# Tuning a minibinder against a bacterial GIY-YIG nuclease family protein

Target sequence: MFYVYVIYSKKFDKIYIGQTMDLEIRLEEHNDGLSNYTKKFIPWELVYSEKADTRSDALRREKQLKSSRGRSFIWNDIIGKDKY

Starting binder, 93 residues: QNPKDIKTLSQGFVDEDTGKMAIVEISYDKKTKEVVKIKVKEYPSEKDKNGKPIDEKVFKDIDDLVDNYLMKLEDPYFDMEDVDRILNILKNQ

Computed backbone of the complex, before any changes:
Amino acid sequence: MFYVYVIYSKKFDKIYIGQTMDLEIRLEEHNDGLSNYTKKFIPWELVYSEKADTRSDALRREKQLKSSRGRSFIWNDIIGKDKY
Amino acid sequence: QNPKDIKTLSQGFVDEDTGKMAIVEISYDKKTKEVVKIKVKEYPSEKDKNGKPIDEKVFKDIDDLVDNYLMKLEDPYFDMEDVDRILNILKNQ
């Protein structure tokens, strides 16, 4: 089972979009500074997740969320800020 | 800087939908553990991985890879979790 997820750093007003097999472990890795890119924006909270049946489906969905429409959905509908 | 101190870790990823393969090569200084270069090589299939890639991109560091490749993927082979796993190998050597 794979998860496509969005984490939000309220302190830095940043989002990060990823995929993983274990949401709890991956969120702990982000907040423990174990990811080179996201350690700069700790703390992170999980604000969105969805299941994917395969790694390929998860990666494809992650790409869709990273698109202009996907980011607009995240900022406007999930987080509730009018950025796009 | 010193060629004798530069090591490379690599890992391959297959897109299950197309059968295409990407190989990520991370070159680092073995003394400082600093990343000095990242290559992403694309192949038509896993069987072709020992030949010439059909595409090759070069990035100077992890931020460059994220900003200019991972955030712009058309058909992604891997994401930052995969890169973090490769980098964890570096830290445990």

The binder meets the target mainly through two helices and their connecting loop. Helix 1 faces target Y37, K40 and K66, the loop crosses target L59 and K63, and helix 2 reaches target R26, S35 and R55. Much of this surface is positively charged.

Everything said here about structures and binding comes from computational prediction, not measurement. Each design makes swaps in the incumbent, the best binder so far. Residues belong to the binder unless marked as the target's.

## Design 1: E81Q

Problem: E81 in helix 2 hydrogen-bonds to target T20, rests against target R26 and lies near like-charged target E29. Is the binder with E81Q weaker or stronger?

Solution: Much weaker, the prediction says. No reliable binding pose emerges, so any relief of charge repulsion seems insufficient in this starting context.

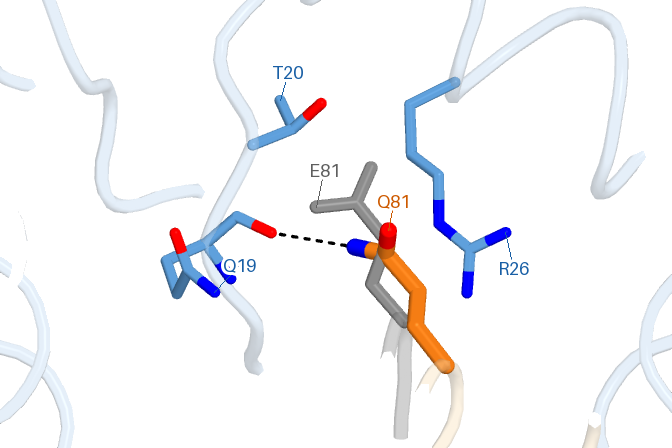
E81Q near target Q19, T20 and R26, with the old side chain gray, the new one orange and target residues blue. Each close-up shows one of several predicted models, with close polar atoms joined by dashes; a bond that most other predictions lack is treated as absent in the text.

## Design 2: D84Q

Problem: D84 in helix 2 forms a salt bridge with target R26 and a hydrogen bond with target S35. Does D84Q outperform the incumbent?

Solution: No, it is predicted to underperform badly, with no dependable placement. These partners probably favor a short, charged side chain.

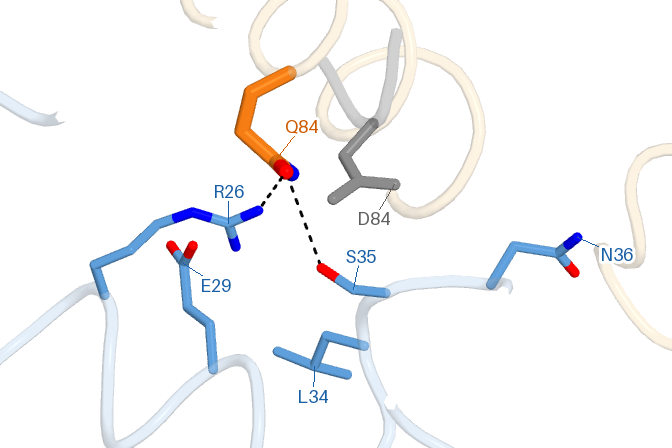
D84Q beside target R26, S35 and N36.

## Design 3: D67N+D82Q

Problem: D67 in helix 1 grazes target Y37, while D82 in helix 2 pairs with target R55. With D67N+D82Q, does binding drop?

Solution: Yes, predicted binding drops steeply, and the pose becomes uncertain. Removing two negative charges may weaken attraction to this basic surface, though neither swap is tested alone.

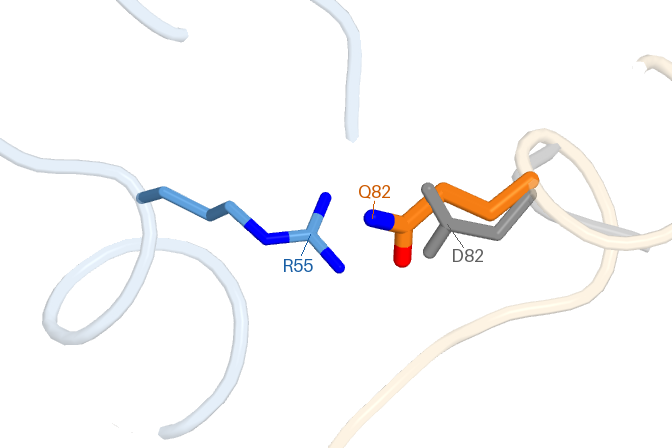
D82Q near target R55, overlaid on the earlier pose.

## Design 4: M71Q

Problem: M71 in helix 1 lies against target K66. Does M71Q make binding weaker or stronger?

Solution: Stronger in the model, so M71Q carries forward. Q71 only brushes target K66 and R71, but D17 gains a hydrogen bond to target S56 and L73 settles against target S67. The benefit may come from a shift in overall fit.

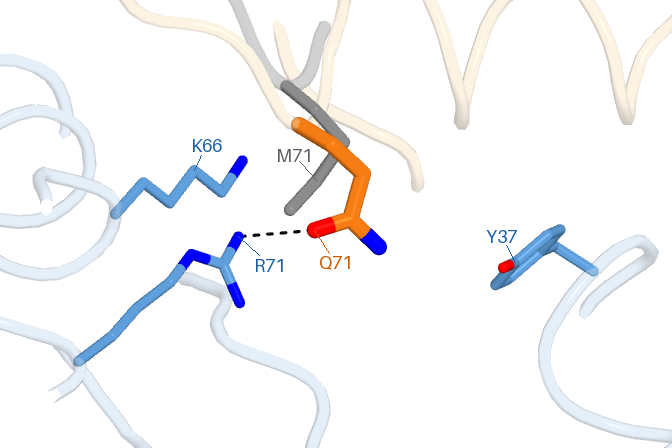
M71Q among target Y37, K66 and R71.

## Design 5: L70W+L87S

Problem: L70 in helix 1 hydrogen-bonds through its backbone to target K66, and L87 in helix 2 contacts target N36. Does L70W+L87S outperform the incumbent?

Solution: No, it falls far behind in predicted binding and has no convincing pose. Tryptophan may crowd the interface, or serine may provide too little packing.

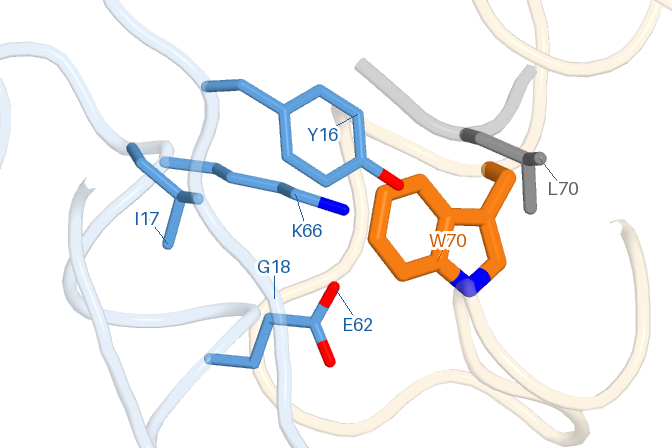
L70W near target Y16, E62 and K66, overlaid on the earlier pose.

## Design 6: D63L

Problem: D63 in helix 1 makes a salt bridge with target K40. Judge D63L: does binding drop?

Solution: Yes, computed binding drops sharply, leaving the placement unresolved. Leucine cannot pair with lysine's charge, which is the likely cost.

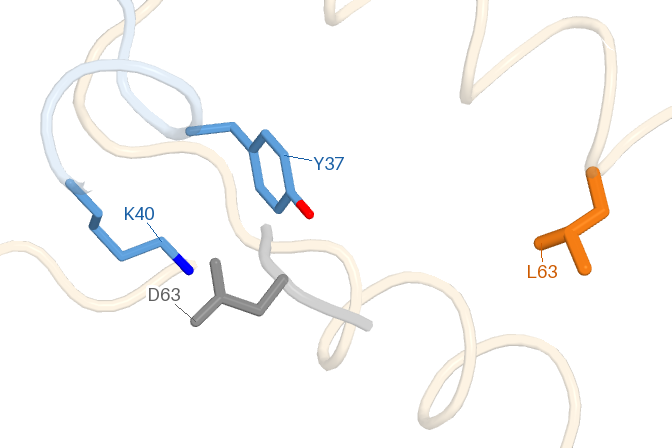
D63L beside target Y37 and K40, overlaid on the earlier pose.

## Design 7: L73R+E74R

Problem: In the connecting loop, L73 leans on target K63 and S67, and E74 skims that same lysine. Weaker or stronger with L73R+E74R?

Solution: Far weaker by prediction, without a trustworthy pose. Two added arginines plausibly repel the nearby target lysines.

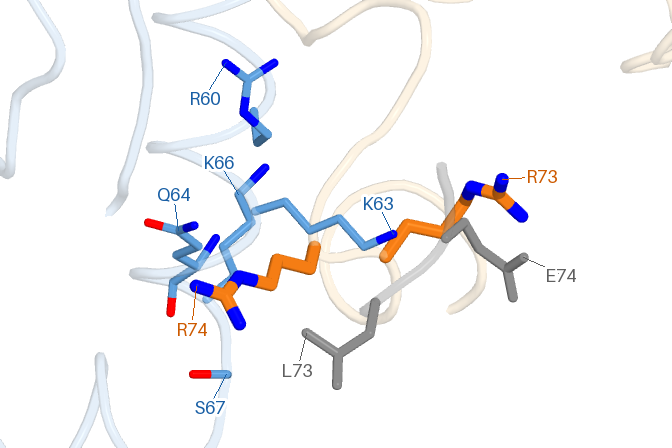
L73R+E74R near target K63, K66 and S67, overlaid on the earlier pose.

## Design 8: E16S+D17W+M80D

Problem: In an earlier loop, E16 grazes target S56, while D17 bonds with target S56 and R60. M80 in helix 2 nestles against target Y16, N36 and Y37. Does E16S+D17W+M80D outperform the incumbent?

Solution: No, it is expected to bind far less well, and no clear pose emerges. Losing D17's salt bridge or putting charge beside the target's tyrosines could each contribute.

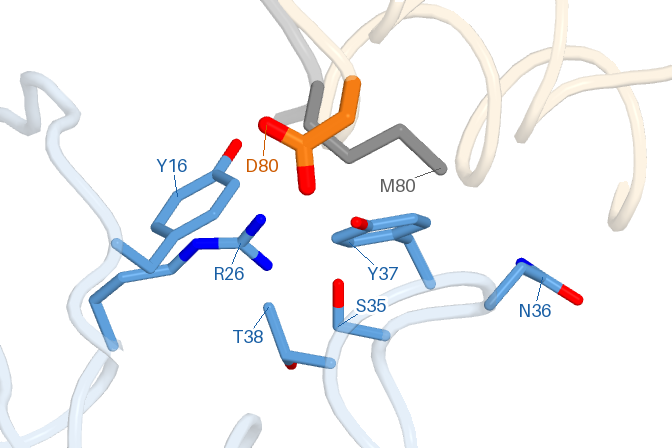
M80D near target Y16, N36 and Y37, overlaid on the earlier pose.

## Design 9: Q1M+P76V+M80E

Problem: Terminal Q1 has no steady partner, loop residue P76 touches target L59 and K63, and M80 contacts target Y16, N36 and Y37. With Q1M+P76V+M80E, does binding drop?

Solution: Yes, modelled binding drops. M1 stays unengaged, and V76 adds contact with target R60. E80 keeps target Y16 and pairs with target K66, but approaches like-charged target E62. That repulsion, reduced packing and three hydrogen bonds lost elsewhere may outweigh the new salt bridge.

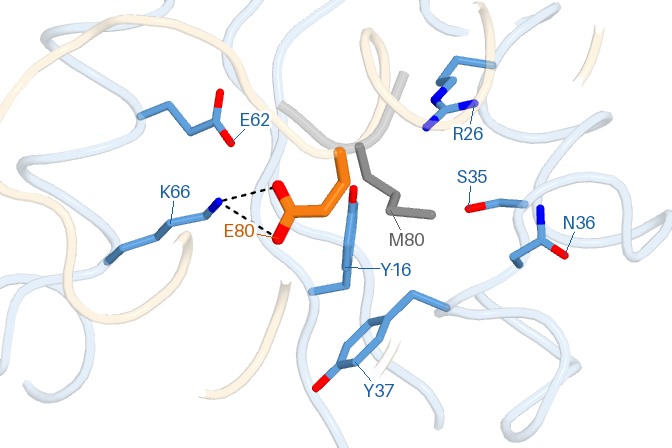
M80E among target Y16, E62 and K66.

## Design 10: D67E+L73P

Problem: D67 now hydrogen-bonds to target Y37, and L73 rests on target K63 and S67. Is the binder with D67E+L73P weaker or stronger?

Solution: Stronger, as computed, and both swaps join M71Q in the incumbent. E67 keeps the hydrogen bond and adds packing against the tyrosine, while P73 also reaches target K66. Elsewhere, E81 gains a salt bridge with target R26 and D17 loses its own with target R60. Longer reach and a stiffer loop may both help.

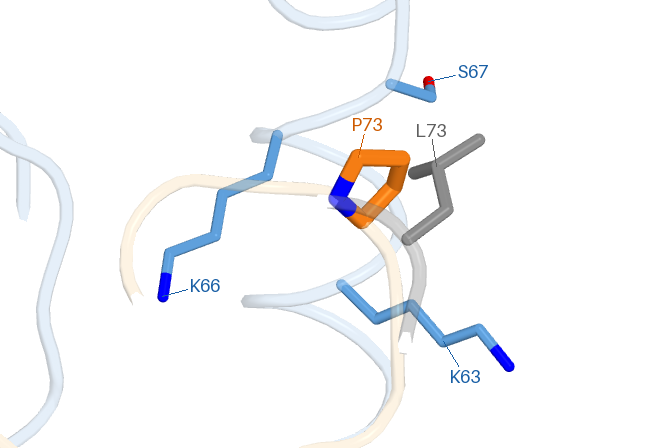
L73P against target K63, K66 and S67.

## Design 11: L87H

Problem: L87 sits against target N36. Does L87H outperform the incumbent?

Solution: No, it underperforms in the prediction. H87 keeps that contact, but E67 loses its hydrogen bond to target Y37 and E81 its salt bridge to target R26. The rigid, polar ring may disturb the surrounding fit.

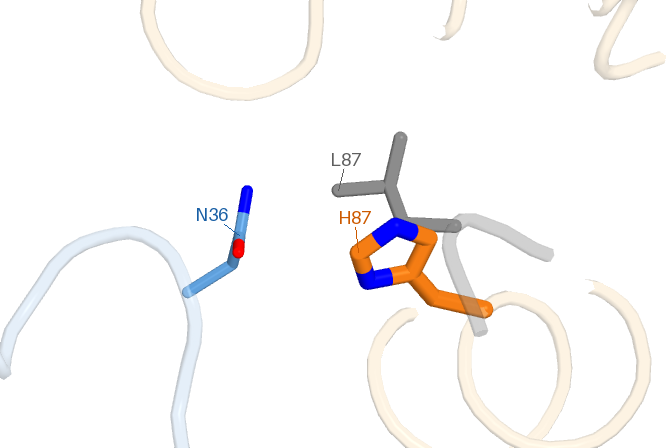
L87H beside target N36.

## Design 12: Q71E+D84S

Problem: Q71 now lies against target Y16 and hydrogen-bonds to the backbone of target I17, while its own backbone bonds to target R71. D84 hydrogen-bonds to target S35 and N36. Judge Q71E+D84S: does binding drop?

Solution: Yes, predicted binding plunges, with no settled pose. Glutamate lacks glutamine's hydrogen-bond donor, and serine has less reach than aspartate, so either could break these links.

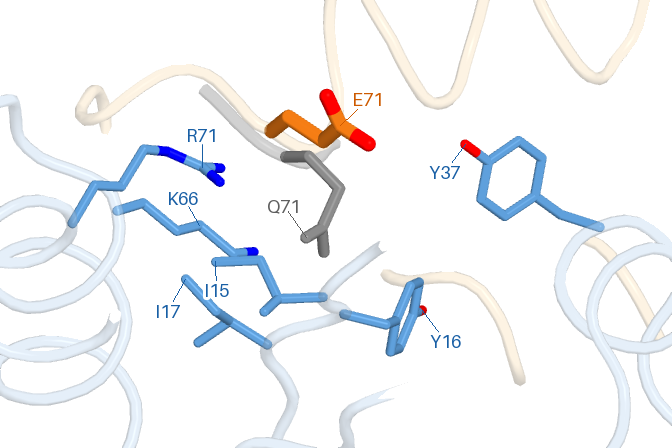
Q71E near target Y16, I17 and R71, overlaid on the earlier pose.

## Design 13: L70I

Problem: The backbone of L70 hydrogen-bonds to target K66. Weaker or stronger with L70I?

Solution: Weaker in the model. The bond survives, and the contacts offer no clear explanation. Isoleucine branches close to the backbone and may suit the helix less well.

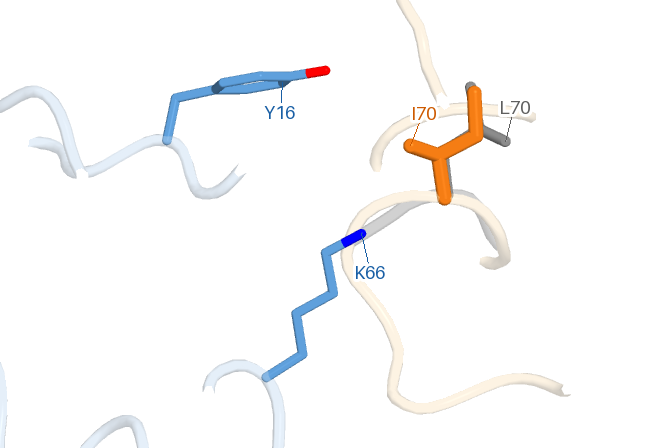
L70I beside target Y16 and K66.

## Design 14: E74D+M80L+E81Q

Problem: E74 brushes target K63, M80 contacts target N36 and Y37, and E81 pairs with target R26 near like-charged target E29. Does E74D+M80L+E81Q outperform the incumbent?

Solution: Yes, it is predicted to outperform, and all three swaps carry forward. D74 has no steady partner, L80 rests on target Y16, and Q81 stays against target R26, shedding both salt bridge and repulsion. E81Q fares badly alone in design 1, so its effect apparently depends on the surrounding sequence. No single swap can claim the gain.

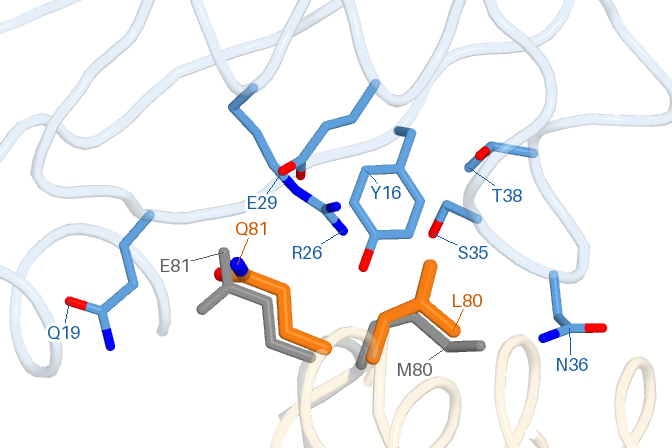
M80L+E81Q near target Y16, R26 and E29.

## Design 15: E67F

Problem: E67 both presses against and hydrogen-bonds to target Y37. With E67F, does binding drop?

Solution: Yes, computed binding drops heavily. F67 finds no lasting contact, D75 loses its packing against target K63, and L87 leaves target N36. The tyrosine seems to favor a polar partner here over another ring.

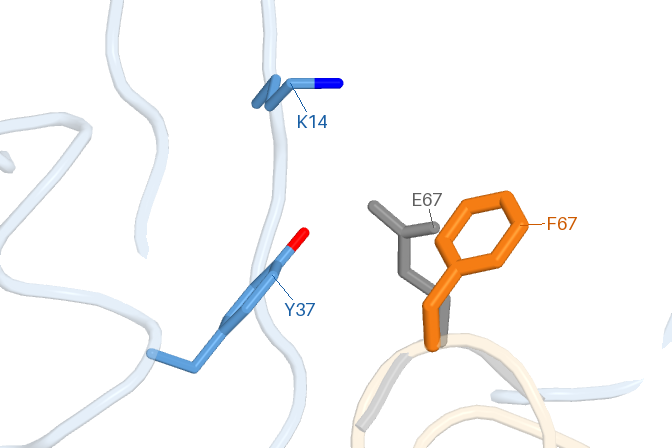
E67F with target K14 and Y37.

## Design 16: D75Y+L80A+D84L

Problem: Loop residue D75 forms a salt bridge with target K63, L80 touches target Y16, and D84 bonds to target S35 and N36. Weaker or stronger with D75Y+L80A+D84L?

Solution: Much weaker by prediction, with no credible placement. The swaps probably sacrifice a charge pair, nonpolar packing and hydrogen bonds together.

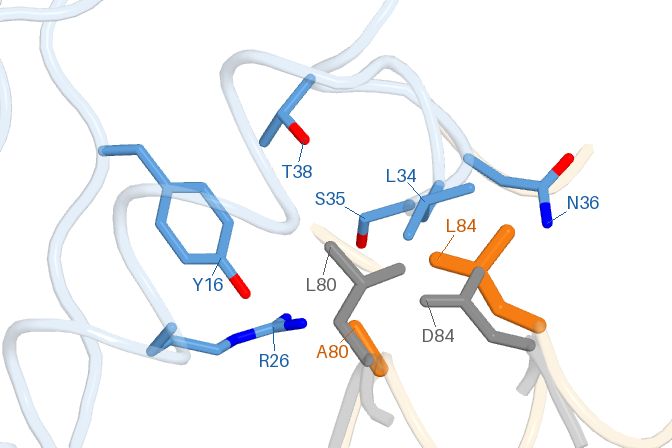
L80A+D84L near target Y16, S35 and N36, overlaid on the earlier pose.

## Design 17: D63F+Q71D+L80A

Problem: D63 contacts target Y37 and K40, Q71 engages target Y16, I17 and R71, and L80 also meets target Y16. Does D63F+Q71D+L80A outperform the incumbent?

Solution: No, its expected binding is far poorer and its pose uncertain. Losing the charge at 63 echoes design 6, and the shorter residues at 71 and 80 may leave target Y16 poorly covered.

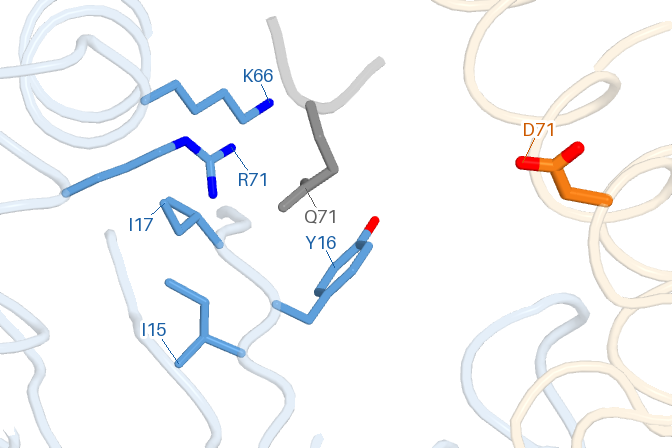
Q71D near target Y16, I17 and R71, overlaid on the earlier pose.

## The final binder

Design 14 is the best overall, with far better predicted binding than the start and a confidently modelled interface. It carries D67E+M71Q+L73P+E74D+M80L+E81Q.

Final sequence: QNPKDIKTLSQGFVDEDTGKMAIVEISYDKKTKEVVKIKVKEYPSEKDKNGKPIDEKVFKDIDDLVENYLQKPDDPYFDLQDVDRILNILKNQ

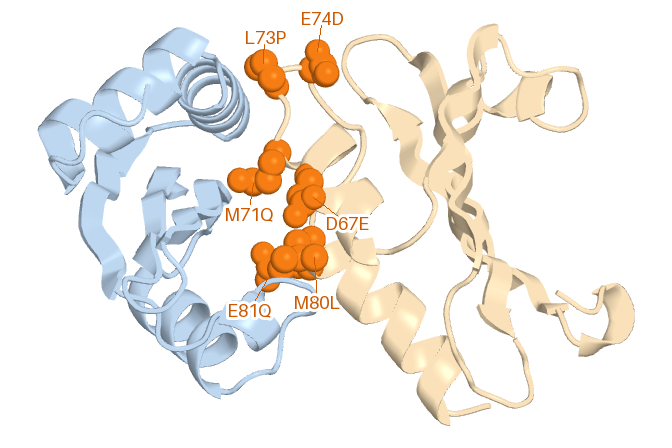
The final complex, with the target pale blue, the binder pale orange and changed side chains as orange spheres.

## What this target wants

On helix 1, the predictions favor an acid at 63 for target K40, glutamate at 67 for target Y37, leucine at 70, and glutamine at 71 for target Y16 and I17. On helix 2, they favor aspartate at 84 and leucine at 87 against the target's S35–N36 loop. Single swaps support each of these preferences.

Combined swaps suggest, less firmly, proline at 73 and an acid at 75 near target K63, plus a sizeable nonpolar residue at 80 for target Y16. Glutamine at 81 is favored only alongside other changes.

The predictions argue against hydrophobic replacements for the acids at 63, 67 and 84, arginines at 73 and 74, and small or acidic residues at 71 and 80. They also caution against trading a close fit for an extra salt bridge, even on this positively charged surface.